# Nanobody mutations against a Methanosphaera stadtmanae KTSC domain

The surface covered by this nanobody (VHH) was a mostly helical patch on a KTSC domain-containing protein from Methanosphaera stadtmanae. It combined small and aromatic side chains with lysines and polar loop residues. All structures and binding effects here are computed predictions that experiments have yet to test.

Target sequence: MDRIPVESSYINSVGYDIHSSTLEIEFKPDYVVFDYLNVPYSVYVAFMNSSSLGKFFHKYIKHHYQDVQII

Starting nanobody: EVQLVESGGGLVQPGGSLRLSCAASGFTDDDYFIAWFRQAPGKEREGVSGILPEFSVTYYADSVKGRFTISSDNAKNTVYLQMNSLRPEDTAVYYCARASRPLDFTLIPAAYGYWGKGTLVTVSS

Predicted structure:
Amino acid sequence: MDRIPVESSYINSVGYDIHSSTLEIEFKPDYVVFDYLNVPYSVYVAFMNSSSLGKFFHKYIKHHYQDVQII
Amino acid sequence: EVQLVESGGGLVQPGGSLRLSCAASGFTDDDYFIAWFRQAPGKEREGVSGILPEFSVTYYADSVKGRFTISSDNAKNTVYLQMNSLRPEDTAVYYCARASRPLDFTLIPAAYGYWGKGTLVTVSS
């Protein structure tokens, strides 16, 4: 999955696959990659437009969707 | 109990500006989408703009994009709608509403469980 670099102290890059509704996040500093399953497109858009990607992730994504570590 | 109180409506000339306020009380978190809706005479209630206050995630209907700005003051639990370049077709009762569920960012009235009483905006020469 292609990822877009982002400006965050916690997140390095983010990708989204609209066909599978899978959100993929690469985290700093170890560059581990997680997939989050069944994330609505509207949540992805809100995430990418939020004032803090790290805080949004913790509040609305972490523990809200099944996750799978890819890397 | 959640309460939403709108203010700032009034009569304004075309091309003028108004700032609406939505004072929220009875809730302590800001993870619910807050939106402005409007209903003109003889029309269905329609979404205007919305915000997720903690993260400043904003949405606008195409008809108001570039003219209206939604913002929040989380210390006051208040959401604002700055309306510029007003037109006669912006005449409506404006309602503040809060989404029924977290993570629901749609501008569809059915998604909202809490409503203010509305404030009238009249744009007329």

Residues are numbered sequentially along each chain, without an antibody numbering scheme. All mutations were in the nanobody, and each mutant was built on and compared with the best design so far. The starting design could not be placed reliably on the target.

## D31R, E54Q and V57A

The mutant carrying D31R in CDR1 and E54Q and V57A in CDR2 ranked lower than the start and was dropped. It removed two negative charges, added a positive one and shortened a hydrophobic side chain. Neither design had a dependable binding mode, so contacts could not explain the result.

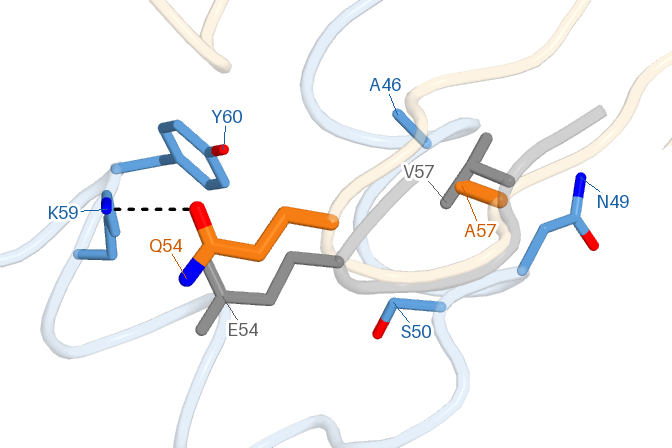
V57A and E54Q near target Ala46, Ser50, Lys59 and Tyr60, with old side chains gray, new ones orange and target residues blue. Throughout, dashed lines are the polar contacts of just the one model drawn; a bond that most other predictions lack is treated as absent in the text.

## S56N, D104V and A111D

With S56N, D104V and A111D, the design ranked higher and became the best so far. A binding mode emerged in which the new CDR2 Asn56 grazed target Asn49 and Ser51. Val104 and Asp111 in CDR3 made no lasting contact, so any benefit from them was probably indirect.

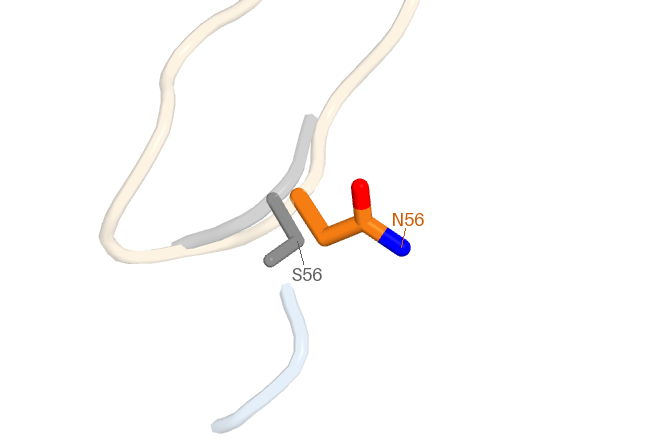
S56N, with no target residue near enough to draw.

## R101N and P102R

The CDR3 pair R101N and P102R was expected to enhance affinity and was carried forward. Nanobody position 101 stayed off the target, while Arg102 packed against target Tyr60, which proline had only brushed. Arginine's long side chain suits an aromatic neighbor, although neither mutation was tested alone.

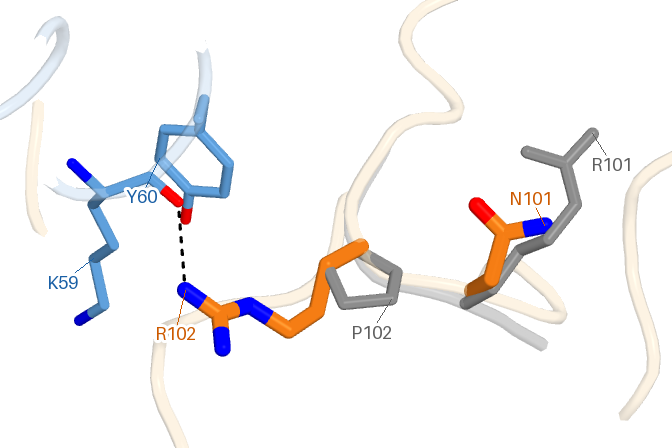
P102R and R101N with target Lys59 and Tyr60.

## L52Y and F55Y

Combining L52Y and F55Y in CDR2 ranked far lower and left no reliable binding mode. Nanobody Leu52 had rested on target Phe56 and Tyr60. Nanobody Phe55 had nestled among target Ser50, Lys55, Phe56, Lys59 and Tyr60, its backbone hydrogen-bonding to Ser51. A larger side chain or an added hydroxyl may have fitted poorly there.

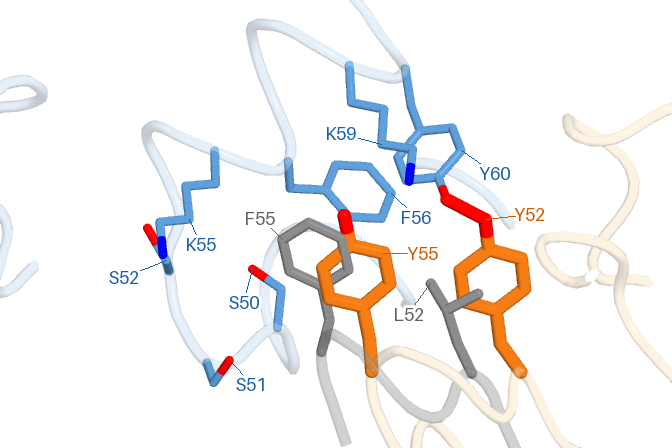
F55Y and L52Y with target Ser50, Ser51, Lys55, Phe56, Lys59 and Tyr60.

## L103D, F105T and T106R

A large loss of affinity was predicted for L103D, F105T and T106R, and the mutant's placement became uncertain. In CDR3, Leu103 had packed against target Tyr60 and His64, and Phe105 against target Ser42, Val43, Ala46, Phe56 and Tyr60. Nanobody Thr106 had only skimmed target Ser42. Small polar replacements at 103 and 105 probably gave up hydrophobic packing.

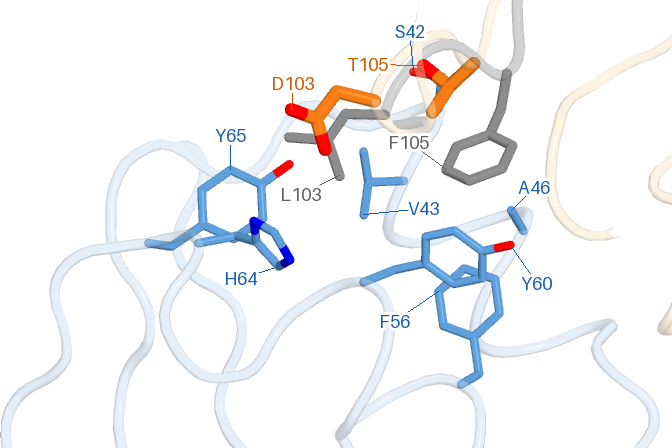
F105T and L103D overlaid on the earlier design's pose, with target Val43, Phe56, Tyr60 and His64.

## L52Y, E54L and L103F

The L52Y, E54L and L103F mutant ranked far lower, with no settled position on the target. Leucine could not reproduce the salt bridge from nanobody Glu54 to target Lys59. The new rings also replaced both leucines that had lain against target Tyr60, possibly crowding it.

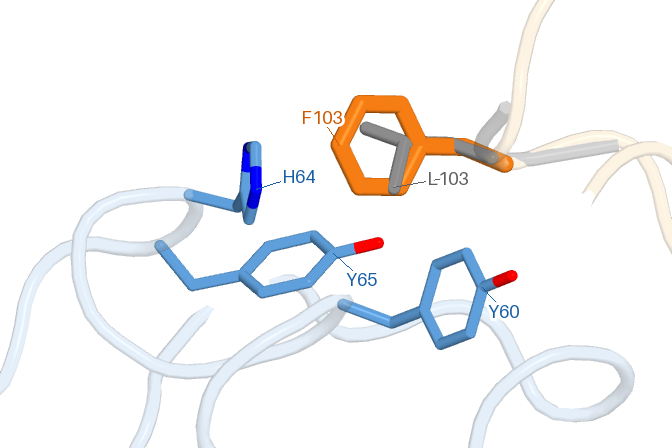
L103F overlaid on the earlier design's pose, with target Tyr60, His64 and Tyr65.

## F105K

F105K alone was expected to reduce affinity sharply, and the binding mode was no longer well defined. This isolated the importance of nanobody Phe105. A flexible, charged lysine was presumably a poor substitute for a ring among target Val43, Ala46, Phe56 and Tyr60.

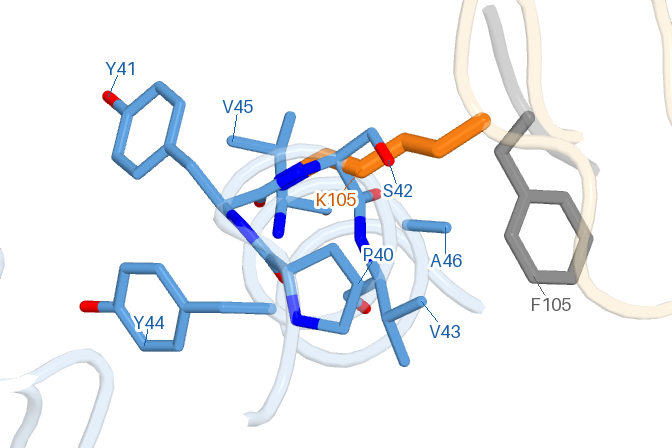
F105K overlaid on the earlier design's pose, with target Ser42, Val43 and Ala46 among the residues drawn.

## I34M

I34M in CDR1 left the ranking essentially unchanged and was not kept. Neither side chain engaged the target. Nanobody Tyr59 gained packing on target Val45 and a hydrogen bond to the backbone of target Ala46, without evident benefit.

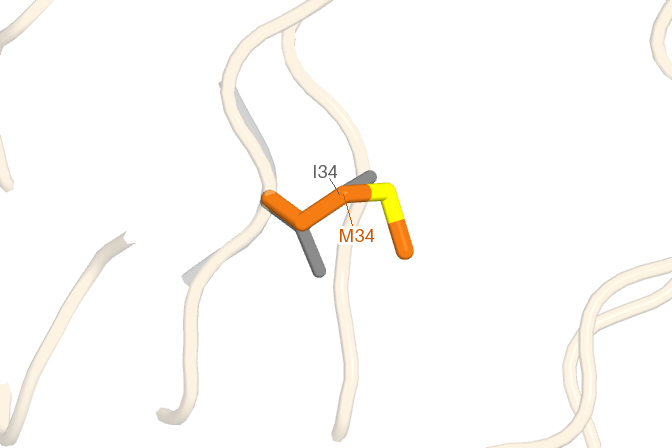
I34M, with no target residue within drawing range.

## F55Y, V57I and L103F

Together, F55Y, V57I and L103F ranked far lower and could not be positioned reliably. Nanobody Val57 had fitted against target Ala46 and Ser50, while Phe55 and Leu103 had both touched target Tyr60. Each replacement was larger, suggesting limited room at one or more of these sites.

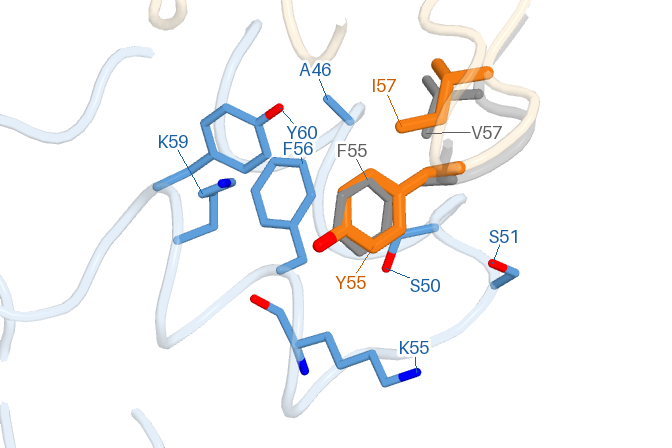
F55Y and V57I with target Ala46, Ser50, Phe56 and Tyr60.

## R102S, F105W and T106S

Predicted affinity fell steeply with R102S, F105W and T106S, and no clear binding mode remained. Serine lacked the reach of nanobody Arg102 toward target Tyr60, while Thr106 had had little contact to lose. Tryptophan kept position 105 aromatic but may have been too large for the space by target Val43 and Phe56.

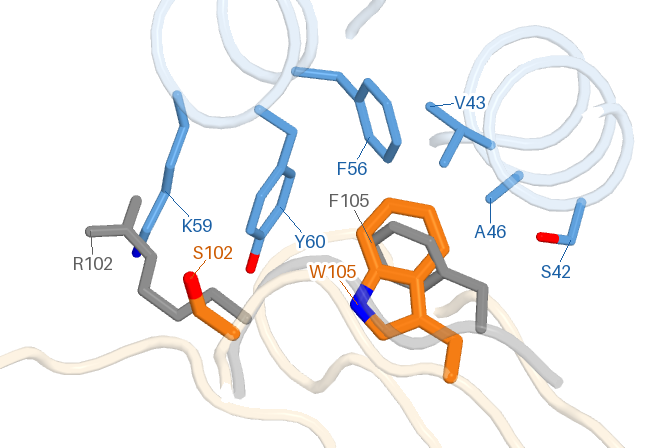
F105W and R102S with target Val43, Phe56, Lys59 and Tyr60.

## V57Y and F105P

V57Y with F105P ranked far lower, leaving the complex poorly defined. Tyrosine brought a large ring to the site where valine had met target Ala46 and Ser50. Proline removed the aromatic packing of nanobody Phe105 and may also have bent CDR3.

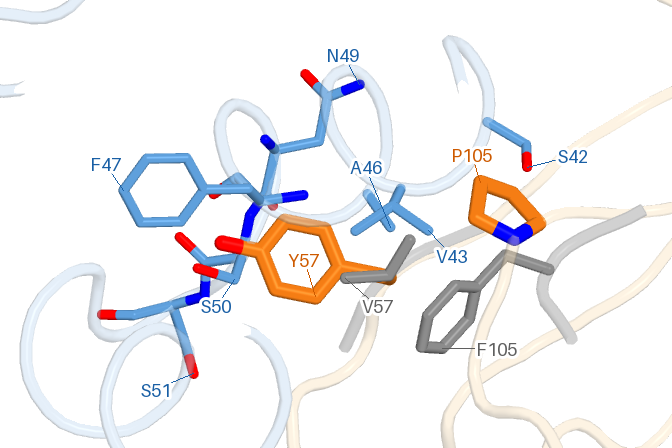
F105P and V57Y overlaid on the earlier design's pose, with target Val43, Ala46, Asn49 and Ser50.

## T58I

The single CDR2 mutation T58I ranked higher and joined the best design so far. Neither threonine nor isoleucine held a contact with the target, but the neighboring nanobody Tyr59 gained a hydrogen bond to the backbone of target Ala46. That bond had also appeared with I34M, without benefit, so it did not fully explain the gain.

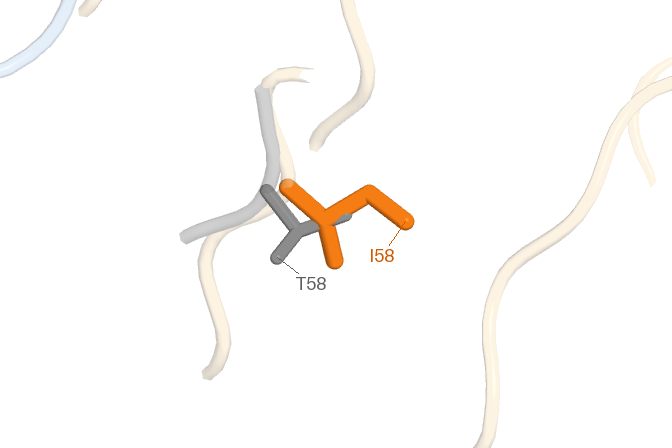
T58I, with no target residue close enough to show.

## L52I and F105Y

Pairing L52I with F105Y was expected to reduce affinity greatly, and no trustworthy placement was found. Isoleucine changed the branching of a side chain that had lain on target Tyr60. Tyrosine added a hydroxyl to the ring packed among target Val43, Ala46, Phe56 and Tyr60, where it may have lacked room or a bonding partner.

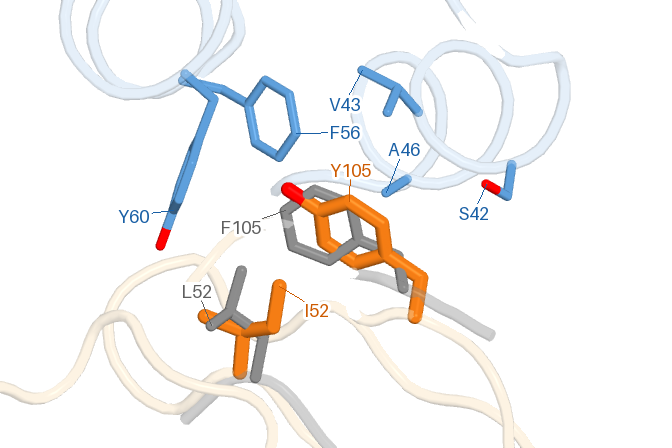
F105Y and L52I with target Val43, Ala46, Phe56 and Tyr60.

## D31L and F105Y

The D31L and F105Y mutant ranked far lower and lacked a convincing binding mode. Nanobody Asp31 had packed on target Lys59, formed a salt bridge with it and hydrogen-bonded through its backbone to target Tyr60. Leucine removed the charge, but the accompanying change to Phe105 could also have caused the drop.

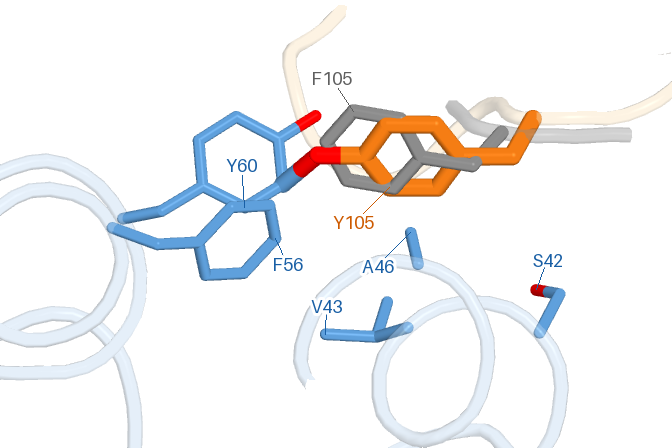
F105Y with target Val43, Ala46, Phe56 and Tyr60.

## D31Q and V57G

D31Q plus V57G ranked far lower, again without a dependable placement. Neutral glutamine could not form a salt bridge with target Lys59, and glycine had no side chain to set against target Ala46 and Ser50. Either loss may have mattered.

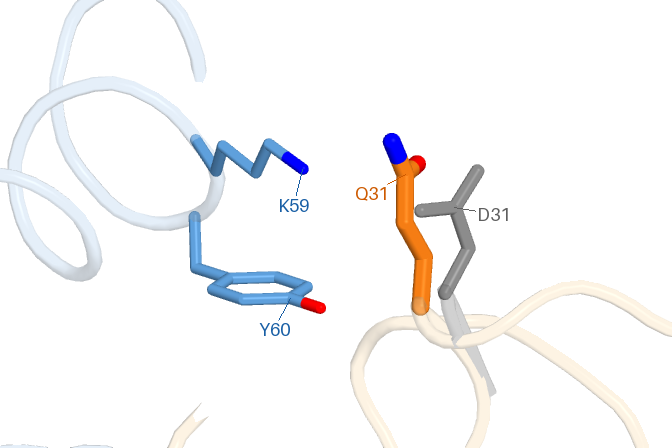
D31Q with target Lys59 and Tyr60.

## D30E, L52Q and L103M

D30E, L52Q and L103M were expected to reduce affinity, though the binding mode survived. Nanobody Glu30 lost aspartate's faint contact with target Tyr60, and Gln52 hydrogen-bonded to that tyrosine in place of leucine's packing. Met103 still met target Tyr60 but no longer His64.

Elsewhere, nanobody Glu54 gained packing on target Lys59 and Phe105 on target Ser42, while nanobody Phe55 lost its packing on Lys59 and Arg102 on Tyr60. The new contacts apparently did not make up for those lost.

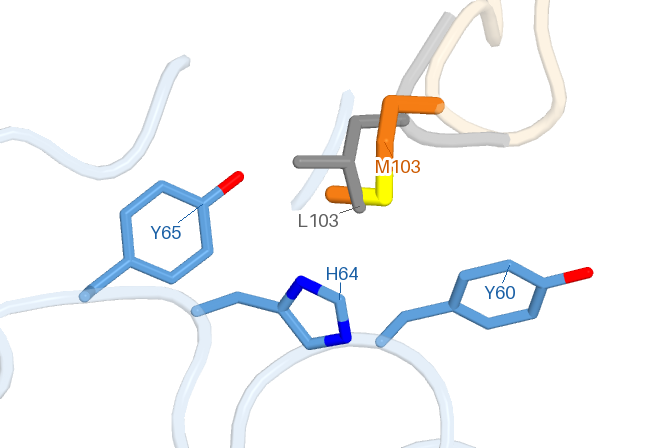
L103M with target Tyr60, His64 and Tyr65.

## D31E, L103V and F105I

The combination of D31E, L103V and F105I ranked far lower, and its placement was unresolved. Glutamate kept the charge that had paired with target Lys59 but lengthened the side chain. Valine and isoleucine stayed hydrophobic, yet may have been too small to cover target Tyr60 and its neighbors.

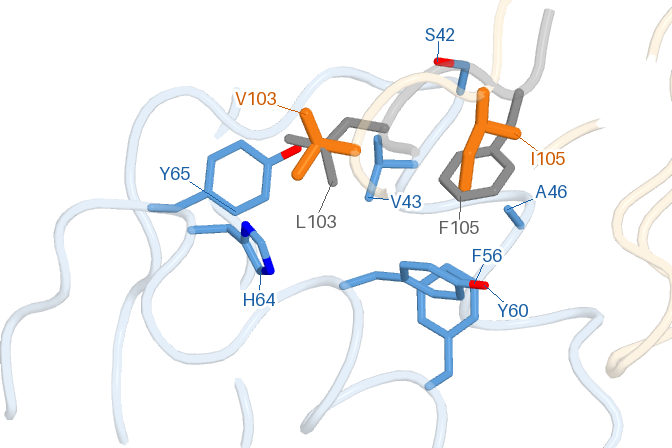
F105I and L103V with target Val43, Phe56, Tyr60 and His64.

## I34M, A99P and S100A

The mutant with I34M, A99P and S100A ranked higher and became the best design so far. None of these positions held a target contact before or after, and nanobody Arg102 lost its packing on target Tyr60. Contacts therefore did not explain the gain. I34M had been neutral earlier, so the CDR3 changes may have helped, perhaps through proline stiffening the loop.

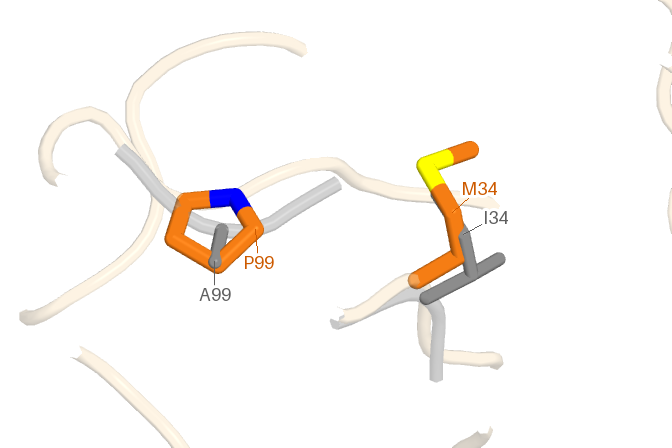
I34M and A99P, with no target residue near enough to appear.

## N56A, R102P and G113A

N56A, R102P and G113A made little difference to predicted affinity and were not adopted. Nanobody Ala56 grazed target Asn49 and Ser51 as asparagine had. Pro102 brushed only target Tyr60, whereas arginine had also skimmed Lys59 and His64. Position 113 stayed off the target, and nanobody Leu52 lost its packing on target Phe56. Asn56 and Arg102 thus seemed dispensable by this stage.

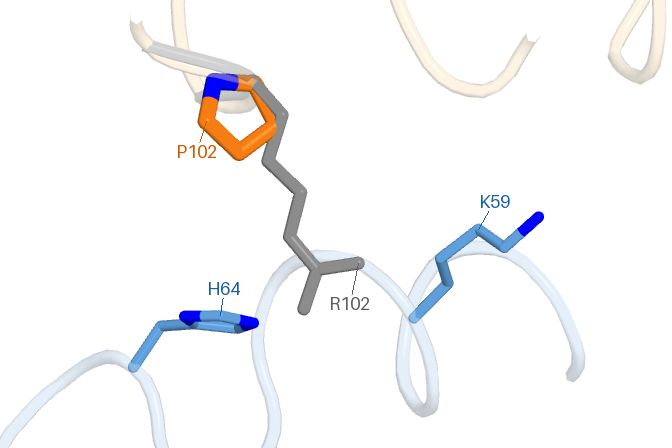
R102P with target Lys59 and His64.

## The best design overall

The best design carried I34M, S56N, T58I, A99P, S100A, R101N, P102R, D104V and A111D. It ranked far higher than the start, and its interface was predicted with moderate confidence.

Final nanobody: EVQLVESGGGLVQPGGSLRLSCAASGFTDDDYFMAWFRQAPGKEREGVSGILPEFNVIYYADSVKGRFTISSDNAKNTVYLQMNSLRPEDTAVYYCARPANRLVFTLIPADYGYWGKGTLVTVSS

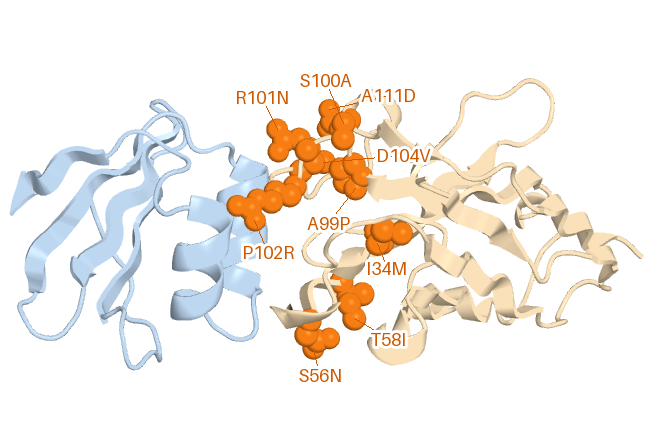
The final complex, with the target pale blue, the nanobody pale orange and side chains that differ from the start as orange spheres.

## What the predictions favored

The predictions favored closely fitting hydrophobic side chains around target Phe56 and Tyr60. These were nanobody Leu52 and Phe55 from CDR2 and Phe105 from CDR3, with the backbone of Phe55 also bonding to target Ser51. Nanobody Leu103 covered target Tyr60 and His64, and the compact Val57 met target Ala46 and Ser50. Acidic side chains suited the area around target Lys59, where nanobody Glu54 formed a salt bridge and Asp31 packed, although Asp31's earlier salt bridge was absent from the final model.

Every mutant that altered one of these seven nanobody residues ranked lower, even with similar replacements. Only F105K was tested alone, so the evidence was firmest against a lysine at 105. The combined mutants also argued against resizing the hydrophobic side chains, making them polar or removing the acidic charges. The predicted gains came from retaining this core and changing nearby loop positions that had little or no contact with the target.